Scientist: The target is a Mycobacterium transporter, with this sequence: MIGALPEVPETVGSAIVAPTSGIYVGCTLAPRWHDRVAVGDLGYRSKAVLTRYPEGILVQRSKASPIWIPQESITAIRTERGMVGKVTTRDGILAIRWRLPSGAEIDTGFRGDDRSQYHRWLPEAC

The starting antibody Fv is: VH: QVQLKESGPGLVAPSQSLSITCTVSGFSLTSATANWVRQPPEKGLEWLGMINNRRPAQYNSALKSRLSITKDNSKSQVFLKMNSLQTDDTARYYCAMSRFFKGSAYWGQGTLVTVSA VL: NIMMTQSPSSLAVSAGEKVTMSCKSSQSDKSSQPGIYQLAWYQQKPGQSPKLLIYWAFLQASGVPDRFTGSGSGTDFTLTINSVQTEDLAVYYCHQSFSDHTFGGGTKLEIK

The two are predicted to dock like this:
Amino acid sequence: MIGALPEVPETVGSAIVAPTSGIYVGCTLAPRWHDRVAVGDLGYRSKAVLTRYPEGILVQRSKASPIWIPQESITAIRTERGMVGKVTTRDGILAIRWRLPSGAEIDTGFRGDDRSQYHRWLPEAC
Amino acid sequence: QVQLKESGPGLVAPSQSLSITCTVSGFSLTSATANWVRQPPEKGLEWLGMINNRRPAQYNSALKSRLSITKDNSKSQVFLKMNSLQTDDTARYYCAMSRFFKGSAYWGQGTLVTVSA
Amino acid sequence: NIMMTQSPSSLAVSAGEKVTMSCKSSQSDKSSQPGIYQLAWYQQKPGQSPKLLIYWAFLQASGVPDRFTGSGSGTDFTLTINSVQTEDLAVYYCHQSFSDHTFGGGTKLEIK
Repeated sequence: MIGALPEVPETVGSAIVAPTSGIYVGCTLAPRWHDRVAVGDLGYRSKAVLTRYPEGILVQRSKASPIWIPQESITAIRTERGMVGKVTTRDGILAIRWRLPSGAEIDTGFRGDDRSQYHRWLPEAC
Repeated sequence: QVQLKESGPGLVAPSQSLSITCTVSGFSLTSATANWVRQPPEKGLEWLGMINNRRPAQYNSALKSRLSITKDNSKSQVFLKMNSLQTDDTARYYCAMSRFFKGSAYWGQGTLVTVSA
Repeated sequence: NIMMTQSPSSLAVSAGEKVTMSCKSSQSDKSSQPGIYQLAWYQQKPGQSPKLLIYWAFLQASGVPDRFTGSGSGTDFTLTINSVQTEDLAVYYCHQSFSDHTFGGGTKLEIK
């Protein structure tokens, strides 16, 4: 059950990853990478800007509500070849795994316009 | 249900000061950036300044010496003060609220201020 | 202040036609990553307050018809209306918030 999304906060600290442009490609129920989430506007593919703050990740989307991903809800950030049925030839999708207030775990997908920016979103390699 | 309403004097004599109040309903000022923008008759938009909870007010550098923007979060009000008015300060004065995290902006209807002797 | 230059100052088209209008800044937005610009477009219909159409140069605000699209990079930005409707009669302003805030002079769109 998807349930309510987190509220967009009223205040945050300074951005720790600068705004990053691309395409919001949707959400899937973890671990079922083909199981699309279509609740509300979560299934709308759109142009988007991602910004990372100490408190979480803001996803601003064209013609759709922003999505707030609280820092404490994030369980993984990684790259994927395909998500929501899209396949790329390389690490084309930035995927954010996180837990909704309902307890449901989802993957939120984003295809950056400049994939060289992905390293700023990923956990630092050892 | 967001509403912004500017309230000002209408007519002001040259060299006097202008005070306009923007009253906000439907959301909290504590997380918004309040902007003041003016538009002379039959002309374009001119940004005057802004205020939020995190930073001192910021002003249009060409007008900074004459402007003061403050707010009262408990009354949901934002205030514009402008000194030393001249006839070319005649304009419709708007308050506008930007909600950065919501990707939205709200504008009042504006209030006409006429500067004439 | 960063200067914003809009062109043309006015134009008239028939309903259904495609319209493009230009906004150029005197400086680039160096506060963002490449492809990210704090550039907005506003629509002001006669007798009305401005309405936000586009932010981040290319994100449509909520409730904005799909025919309105924003594009551009560096110092050159474009608002496009792909099939102009009679209700699109307005002045269109670009607005930069790179480090300070400046509106362009506007482009007046008329419908023949």

Colleague: Every structure and every effect on binding discussed here is predicted by computation, not measured.

Scientist: Numbering sequentially along the heavy chain (HC) and light chain (LC), what does LC G35R do? Gly35, in CDR-L1, only grazes target Ser21.

Colleague: The modelled interaction gets much weaker, and the starting design remains the baseline. No reliable pose emerges to show new contacts. The loop may need glycine's small size or backbone freedom.

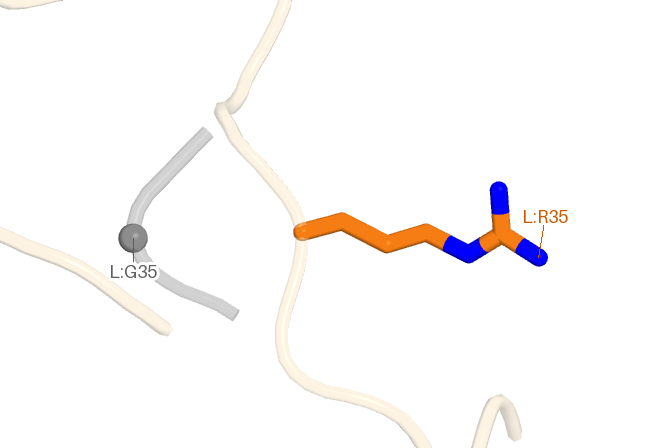
LC G35R laid onto the earlier pose, with the old residue gray and the new one orange; target residues, blue elsewhere, are too distant to be drawn. Only one of the repeated predictions is pictured each time, with dashes for its possible hydrogen bonds; a bond that most other predictions lack is treated as absent in the text.

Scientist: In CDR-L2, LC Phe58 rests against target Ser21, Lys47 and Val49. What about LC F58I?

Colleague: That replacement is expected to hurt. Ile58 only brushes target Ser21, Lys47 and Ser62, and neighbouring LC Leu59 loses its contact with Ser62. The smaller, branched side chain probably covers this surface less well than the ring does.

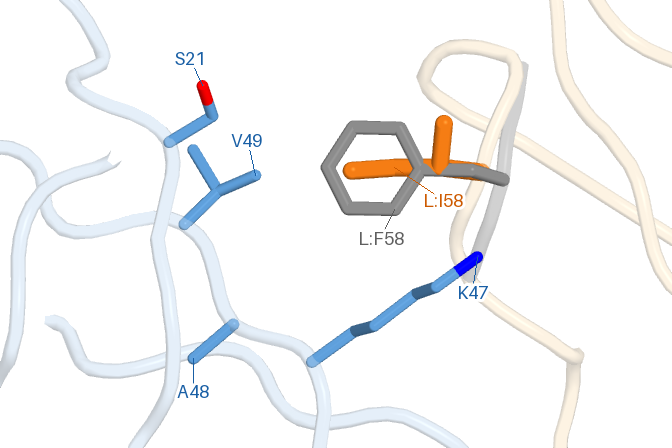
LC F58I with target Ser21, Lys47, Ala48 and Val49.

Scientist: LC Y55F/F58Y changes that same ring, along with framework Tyr55, which lightly touches target Gln60 and Arg61. How does it fare?

Colleague: It gives a large predicted loss, with no dependable pose. One ring loses a hydroxyl while the other gains one, and their effects cannot be separated.

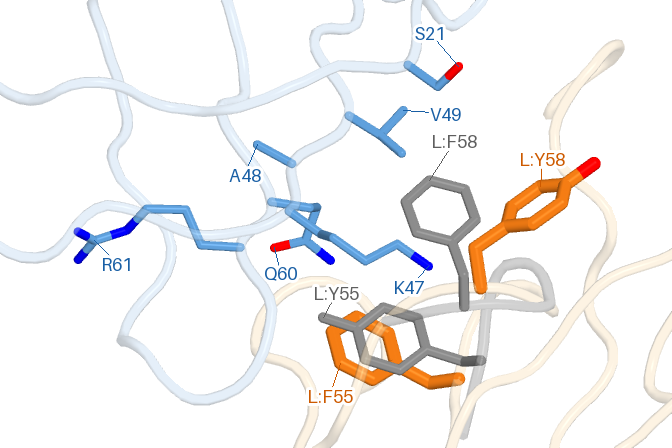
LC Y55F/F58Y with target Ser21, Lys47, Val49, Gln60 and Arg61.

Scientist: And LC G35R/A61R? Gly35 skims target Ser21, while Ala61, in CDR-L2, has no lasting target contact.

Colleague: The modelled interaction is far weaker, and the antibody cannot be placed with confidence. G35R does that alone, so this candidate says little about arginine at LC position 61.

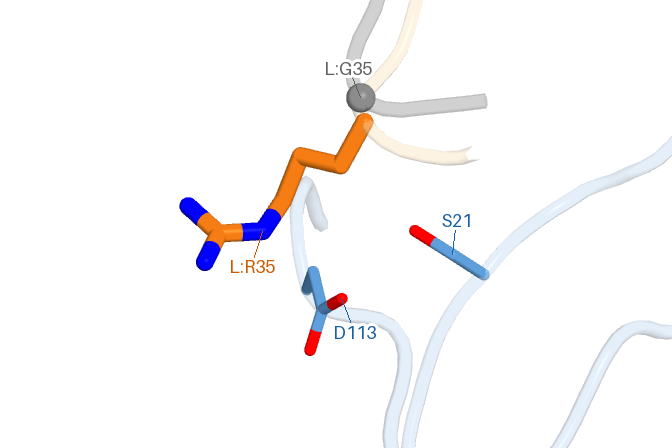
LC G35R laid onto the earlier pose, with target Ser21 and Asp113.

Scientist: HC Ser31, in CDR-H1, lies against target Glu10. What happens with HC S31D?

Colleague: There is a predicted loss. Asp31 puts a negative charge close to Glu10, and the hydrogen bond from HC Thr30 to that glutamate disappears. Repulsion between the carboxylates is the likely cause.

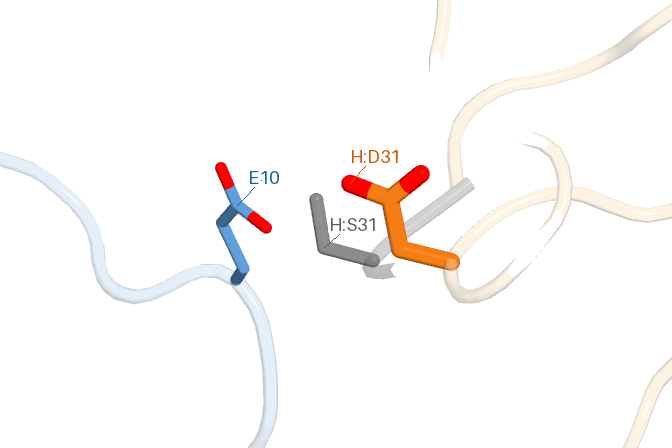
HC S31D with target Glu10.

Scientist: Take HC R54I with LC Q60V. Arg54, in CDR-H2, just reaches target Thr11. LC Gln60, in CDR-L2, makes backbone hydrogen bonds with target Ser62 and Lys63 and leans on Lys63.

Colleague: The pair is expected to hurt badly. There is no trustworthy pose, so contacts cannot explain why. Both replacements exchange a long polar side chain for a branched hydrophobic one, and either could be responsible.

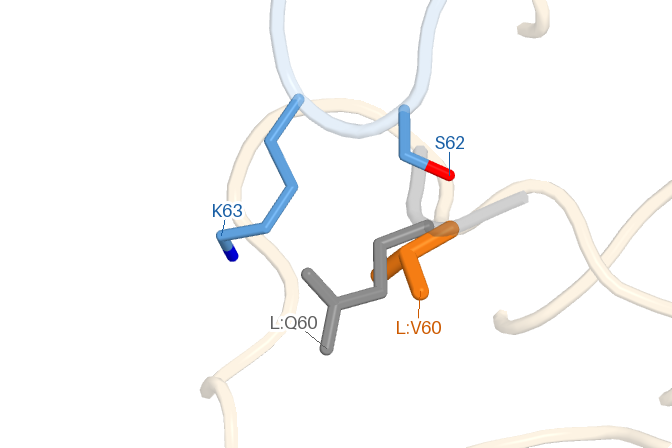
LC Q60V with target Ser62 and Lys63.

Scientist: LC Ile36, in CDR-L1, nestles against target Pro19, Thr20, Ser21 and Val49. What comes of LC I36Y?

Colleague: A much weaker modelled interaction, without a settled pose. Isoleucine seems to fit this patch closely, and a longer, rigid ring may have nowhere to go.

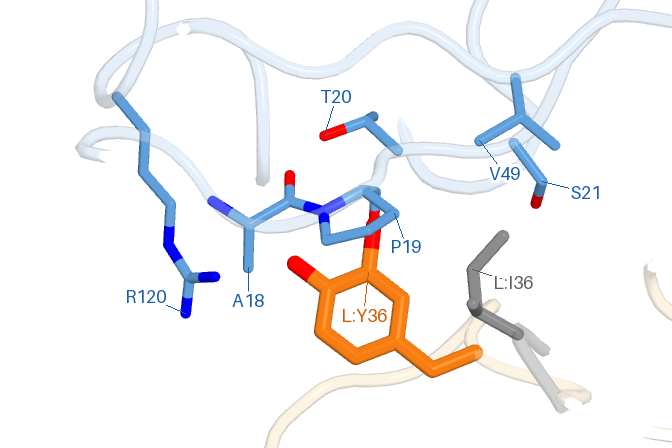
LC I36Y with target Ala18, Pro19, Thr20, Ser21, Val49 and Arg120.

Scientist: Suppose HC S31D comes with LC Q60L, changing the serine beside target Glu10 and the glutamine bonded to target Ser62 and Lys63.

Colleague: The predicted loss is large, and the pose is too uncertain to read. S31D alone costs less, which suggests that leucine adds to the damage, perhaps because it suits those polar neighbours poorly.

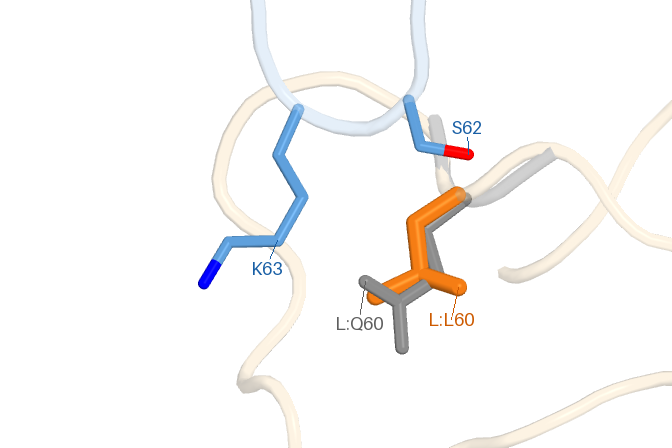
LC Q60L with target Ser62 and Lys63.

Scientist: LC Gln33, in CDR-L1, touches target Ala18 and hydrogen-bonds to target Gln117. How does LC Q33D compare?

Colleague: Predicted binding is about the same, so the baseline stands. Asp33 gives up those contacts for a salt bridge with Arg120, in a target helix. One polar interaction apparently substitutes for another.

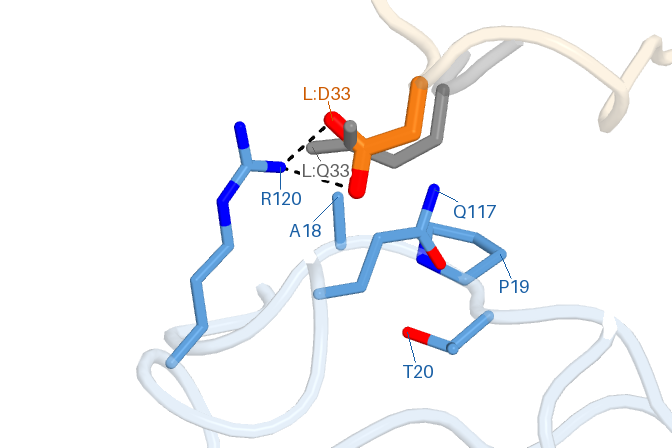
LC Q33D with target Ala18, Gln117 and Arg120.

Scientist: What about HC F101Y with LC L59F? Phe101, in CDR-H3, sits among target Val8, Val12, Tyr53 and Leu58. Leu59, in CDR-L2, covers target Lys47, Ala48, Val49, Gln60 and Ser62.

Colleague: The modelled interaction hardly changes in strength, and neither replacement is kept. Tyr101 hydrogen-bonds to the backbone of target Glu10 and lies against Glu10 and Val12, leaving much of the hydrophobic patch. Phe59 retains leucine's contacts and adds target Arg61.

HC Arg99 and Lys102 gain salt bridges to Glu10, and LC Tyr55 bonds to target Gln60. Meanwhile, HC Thr30 and Ser31 let go of Glu10, and LC Trp56 leaves target Pro19. The gains and losses plausibly cancel.

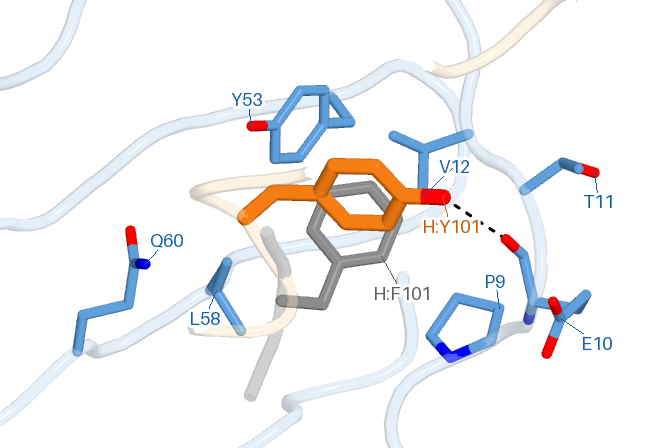
HC F101Y with target Glu10, Val12, Tyr53 and Leu58.

Scientist: LC F58I/A61T replaces the ring on target Ser21, Lys47 and Val49, plus the alanine with no stable contact. What is the result?

Colleague: The modelled interaction gets stronger, and this candidate becomes the baseline. Ile58 rests on target Val49, while Thr61 grazes target Lys63. HC Thr30 loses its bond to target Glu10, and LC Asp66 its packing against Lys63.

Since F58I alone is a predicted loss, threonine makes the difference in this pairing, though its effect beside Phe58 is unknown. Its faint contact does not explain the gain; it may alter how the loop sits.

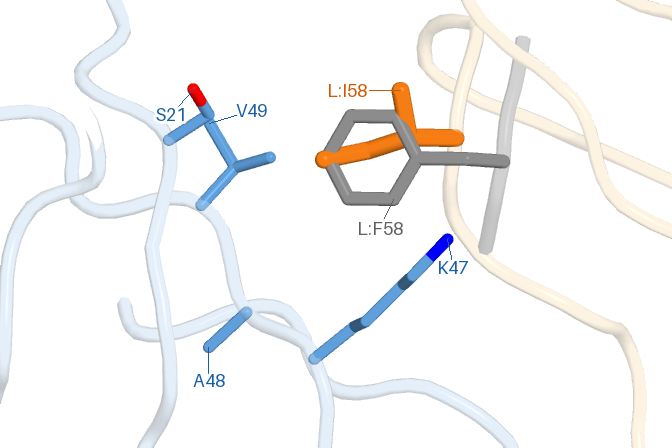
LC F58I with target Ser21, Lys47, Ala48 and Val49.

Scientist: In this baseline, HC Phe101 contacts target Val8, Val12 and Leu58. What does HC F101W do?

Colleague: It is expected to hurt severely, and no convincing pose is found. Tryptophan's fused rings are probably too bulky for a site that takes phenylalanine and, alongside LC L59F, tolerates tyrosine.

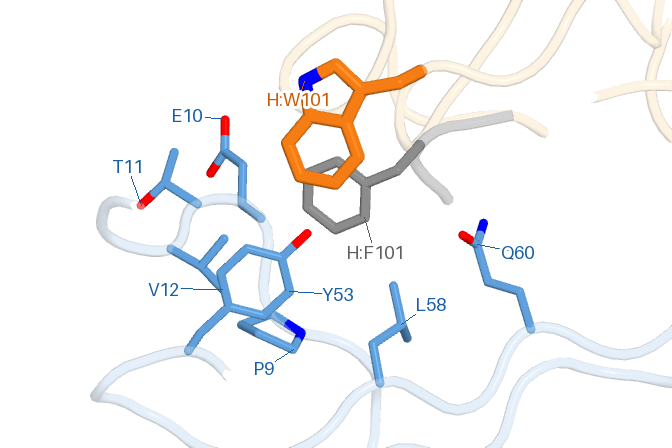
HC F101W with target Glu10, Val12, Tyr53 and Leu58.

Scientist: And LC Q60E? The glutamine still has its backbone bonds to target Ser62 and Lys63 and lies against Lys63.

Colleague: That brings a predicted gain and joins the baseline. Glu60 forms a salt bridge with target Lys47, hydrogen-bonds to Ser62 and keeps the backbone bond and packing with Lys63. It likely helps by adding a complementary charge with almost no change in shape.

The pose also shifts, which may contribute. New hydrogen bonds link HC Ser31 to the target's Glu10 backbone, HC Arg54 to target Ser14, and LC Tyr55 to target Gln60. Target Lys63 loses its bond to the LC Val64 backbone and its salt bridge with LC Asp66.

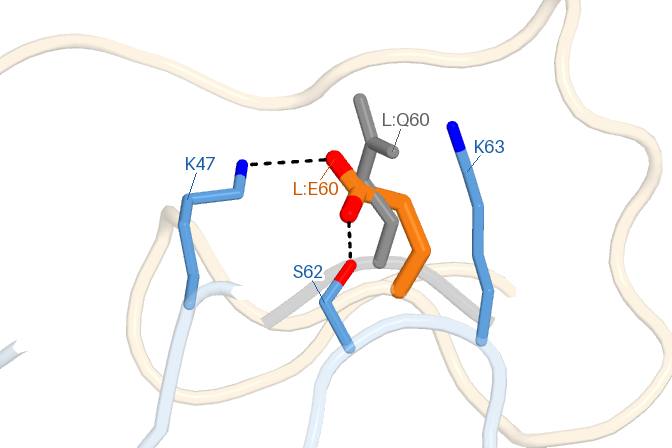
LC Q60E with target Lys47, Ser62 and Lys63.

Scientist: LC Tyr55 now bonds to target Gln60, and LC Trp56, in CDR-L2, spans target Pro19, Val49 and Gln60. How does LC Y55F/W56L fare?

Colleague: Predicted binding stays roughly level, and the baseline is unchanged. Phe55, lacking the hydroxyl, simply rests against Gln60, and Leu56 retains only Val49. HC Phe100 gains target Leu58, HC Phe101 trades target Val8 and Leu58 for Pro19, HC Ser31 settles against target Glu10, and HC Arg54 loses target Ser14. The repacking may compensate for the smaller side chains.

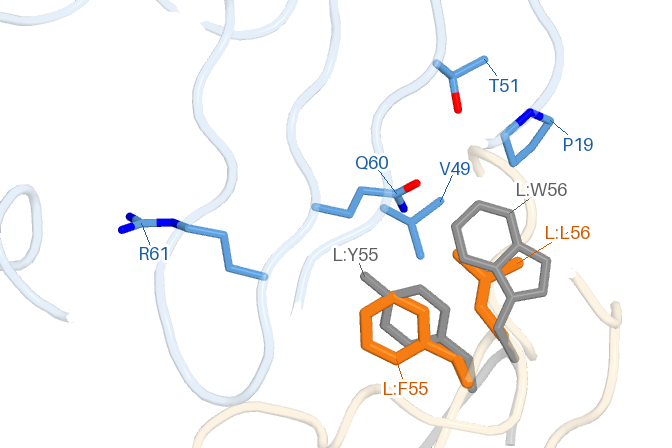
LC Y55F/W56L with target Pro19, Val49, Thr51, Gln60 and Arg61.

Scientist: Consider HC F100I with LC T61Y. Phe100, in CDR-H3, lies against target Val8, Val12 and Tyr53, while Thr61 brushes target Lys63.

Colleague: The modelled interaction becomes much weaker. Ile100 only skims target Pro9 and Glu10, and Tyr61 finds no stable partner. The hydrogen bonds from HC Ser31 and Arg54 vanish, and LC Gln33 leaves target Ala18, although LC Asp66 regains its salt bridge to Lys63. Losing the ring on the hydrophobic patch is a plausible cause, but neither replacement is seen alone.

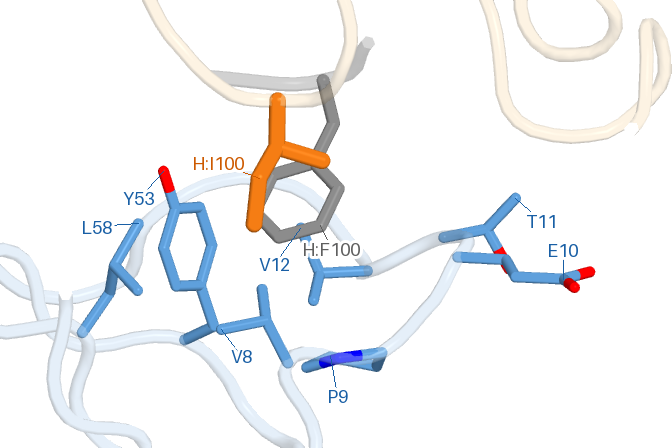
HC F100I with target Val8, Pro9, Glu10, Val12 and Tyr53.

Scientist: What about LC E60L/T61P? Glu60 pairs with target Lys47 and bonds to target Ser62 and Lys63, and Thr61 just reaches Lys63.

Colleague: This candidate is a predicted loss. Leu60 makes backbone bonds to Ser62 and Lys63, and Pro61 still grazes Lys63, but the salt bridge is gone. So are the hydrogen bonds from HC Ser31, HC Arg54 and LC Tyr55, though LC Trp56 now bonds to target Gln60 and some packing returns elsewhere. The missing charge probably matters, and proline may also strain the loop.

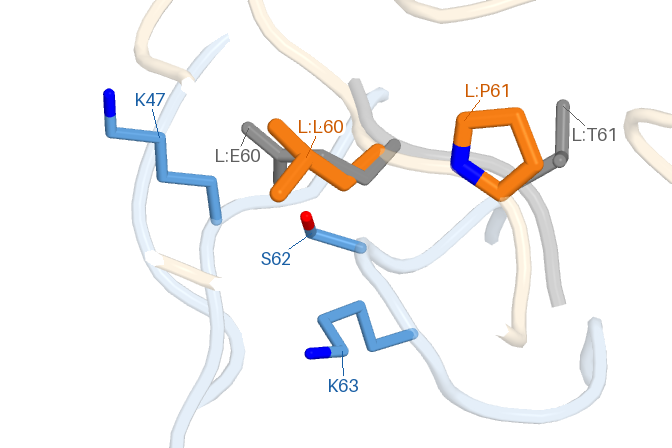
LC E60L/T61P with target Lys47, Ser62 and Lys63.

Scientist: Which design comes out best overall?

Colleague: The one carrying LC F58I/Q60E/A61T. Its modelled interaction is far stronger than the starting design's, and its interface is predicted with confidence. Its sequence is: VH: QVQLKESGPGLVAPSQSLSITCTVSGFSLTSATANWVRQPPEKGLEWLGMINNRRPAQYNSALKSRLSITKDNSKSQVFLKMNSLQTDDTARYYCAMSRFFKGSAYWGQGTLVTVSA VL: NIMMTQSPSSLAVSAGEKVTMSCKSSQSDKSSQPGIYQLAWYQQKPGQSPKLLIYWAILETSGVPDRFTGSGSGTDFTLTINSVQTEDLAVYYCHQSFSDHTFGGGTKLEIK

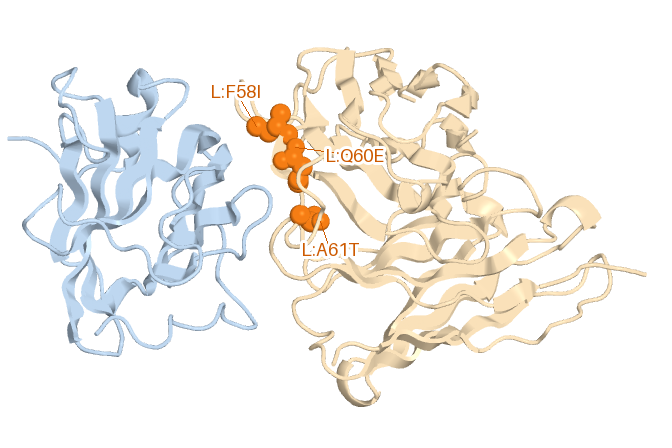
The final complex, with the target pale blue, the binder pale orange and the side chains of LC F58I/Q60E/A61T as orange spheres.

Scientist: So what does this target want from a binder?

Colleague: The predictions favor closely fitted hydrophobic side chains bordered by matching polar ones. On the heavy chain, that means phenylalanines at 100 and 101 over target Val8, Val12, Tyr53 and Leu58, with small, neutral Ser31 beside target Glu10. On the light chain, Ile36 and Leu59 cover the surface around target Val49, while Glu60 supplies a negative charge for target Lys47 and hydrogen bonds to the target's Ser62 and Lys63. LC Ile58 is favored when Thr61 accompanies it. There is some latitude at LC 33, and at LC 55 and 56 changed together.

The predictions argue against a negative charge at HC 31, arginine at LC 35, tyrosine at LC 36 and tryptophan at HC 101. Candidates with valine or leucine at LC 60, or isoleucine at HC 100, are also expected to bind more weakly, though those replacements appear only in combination with others.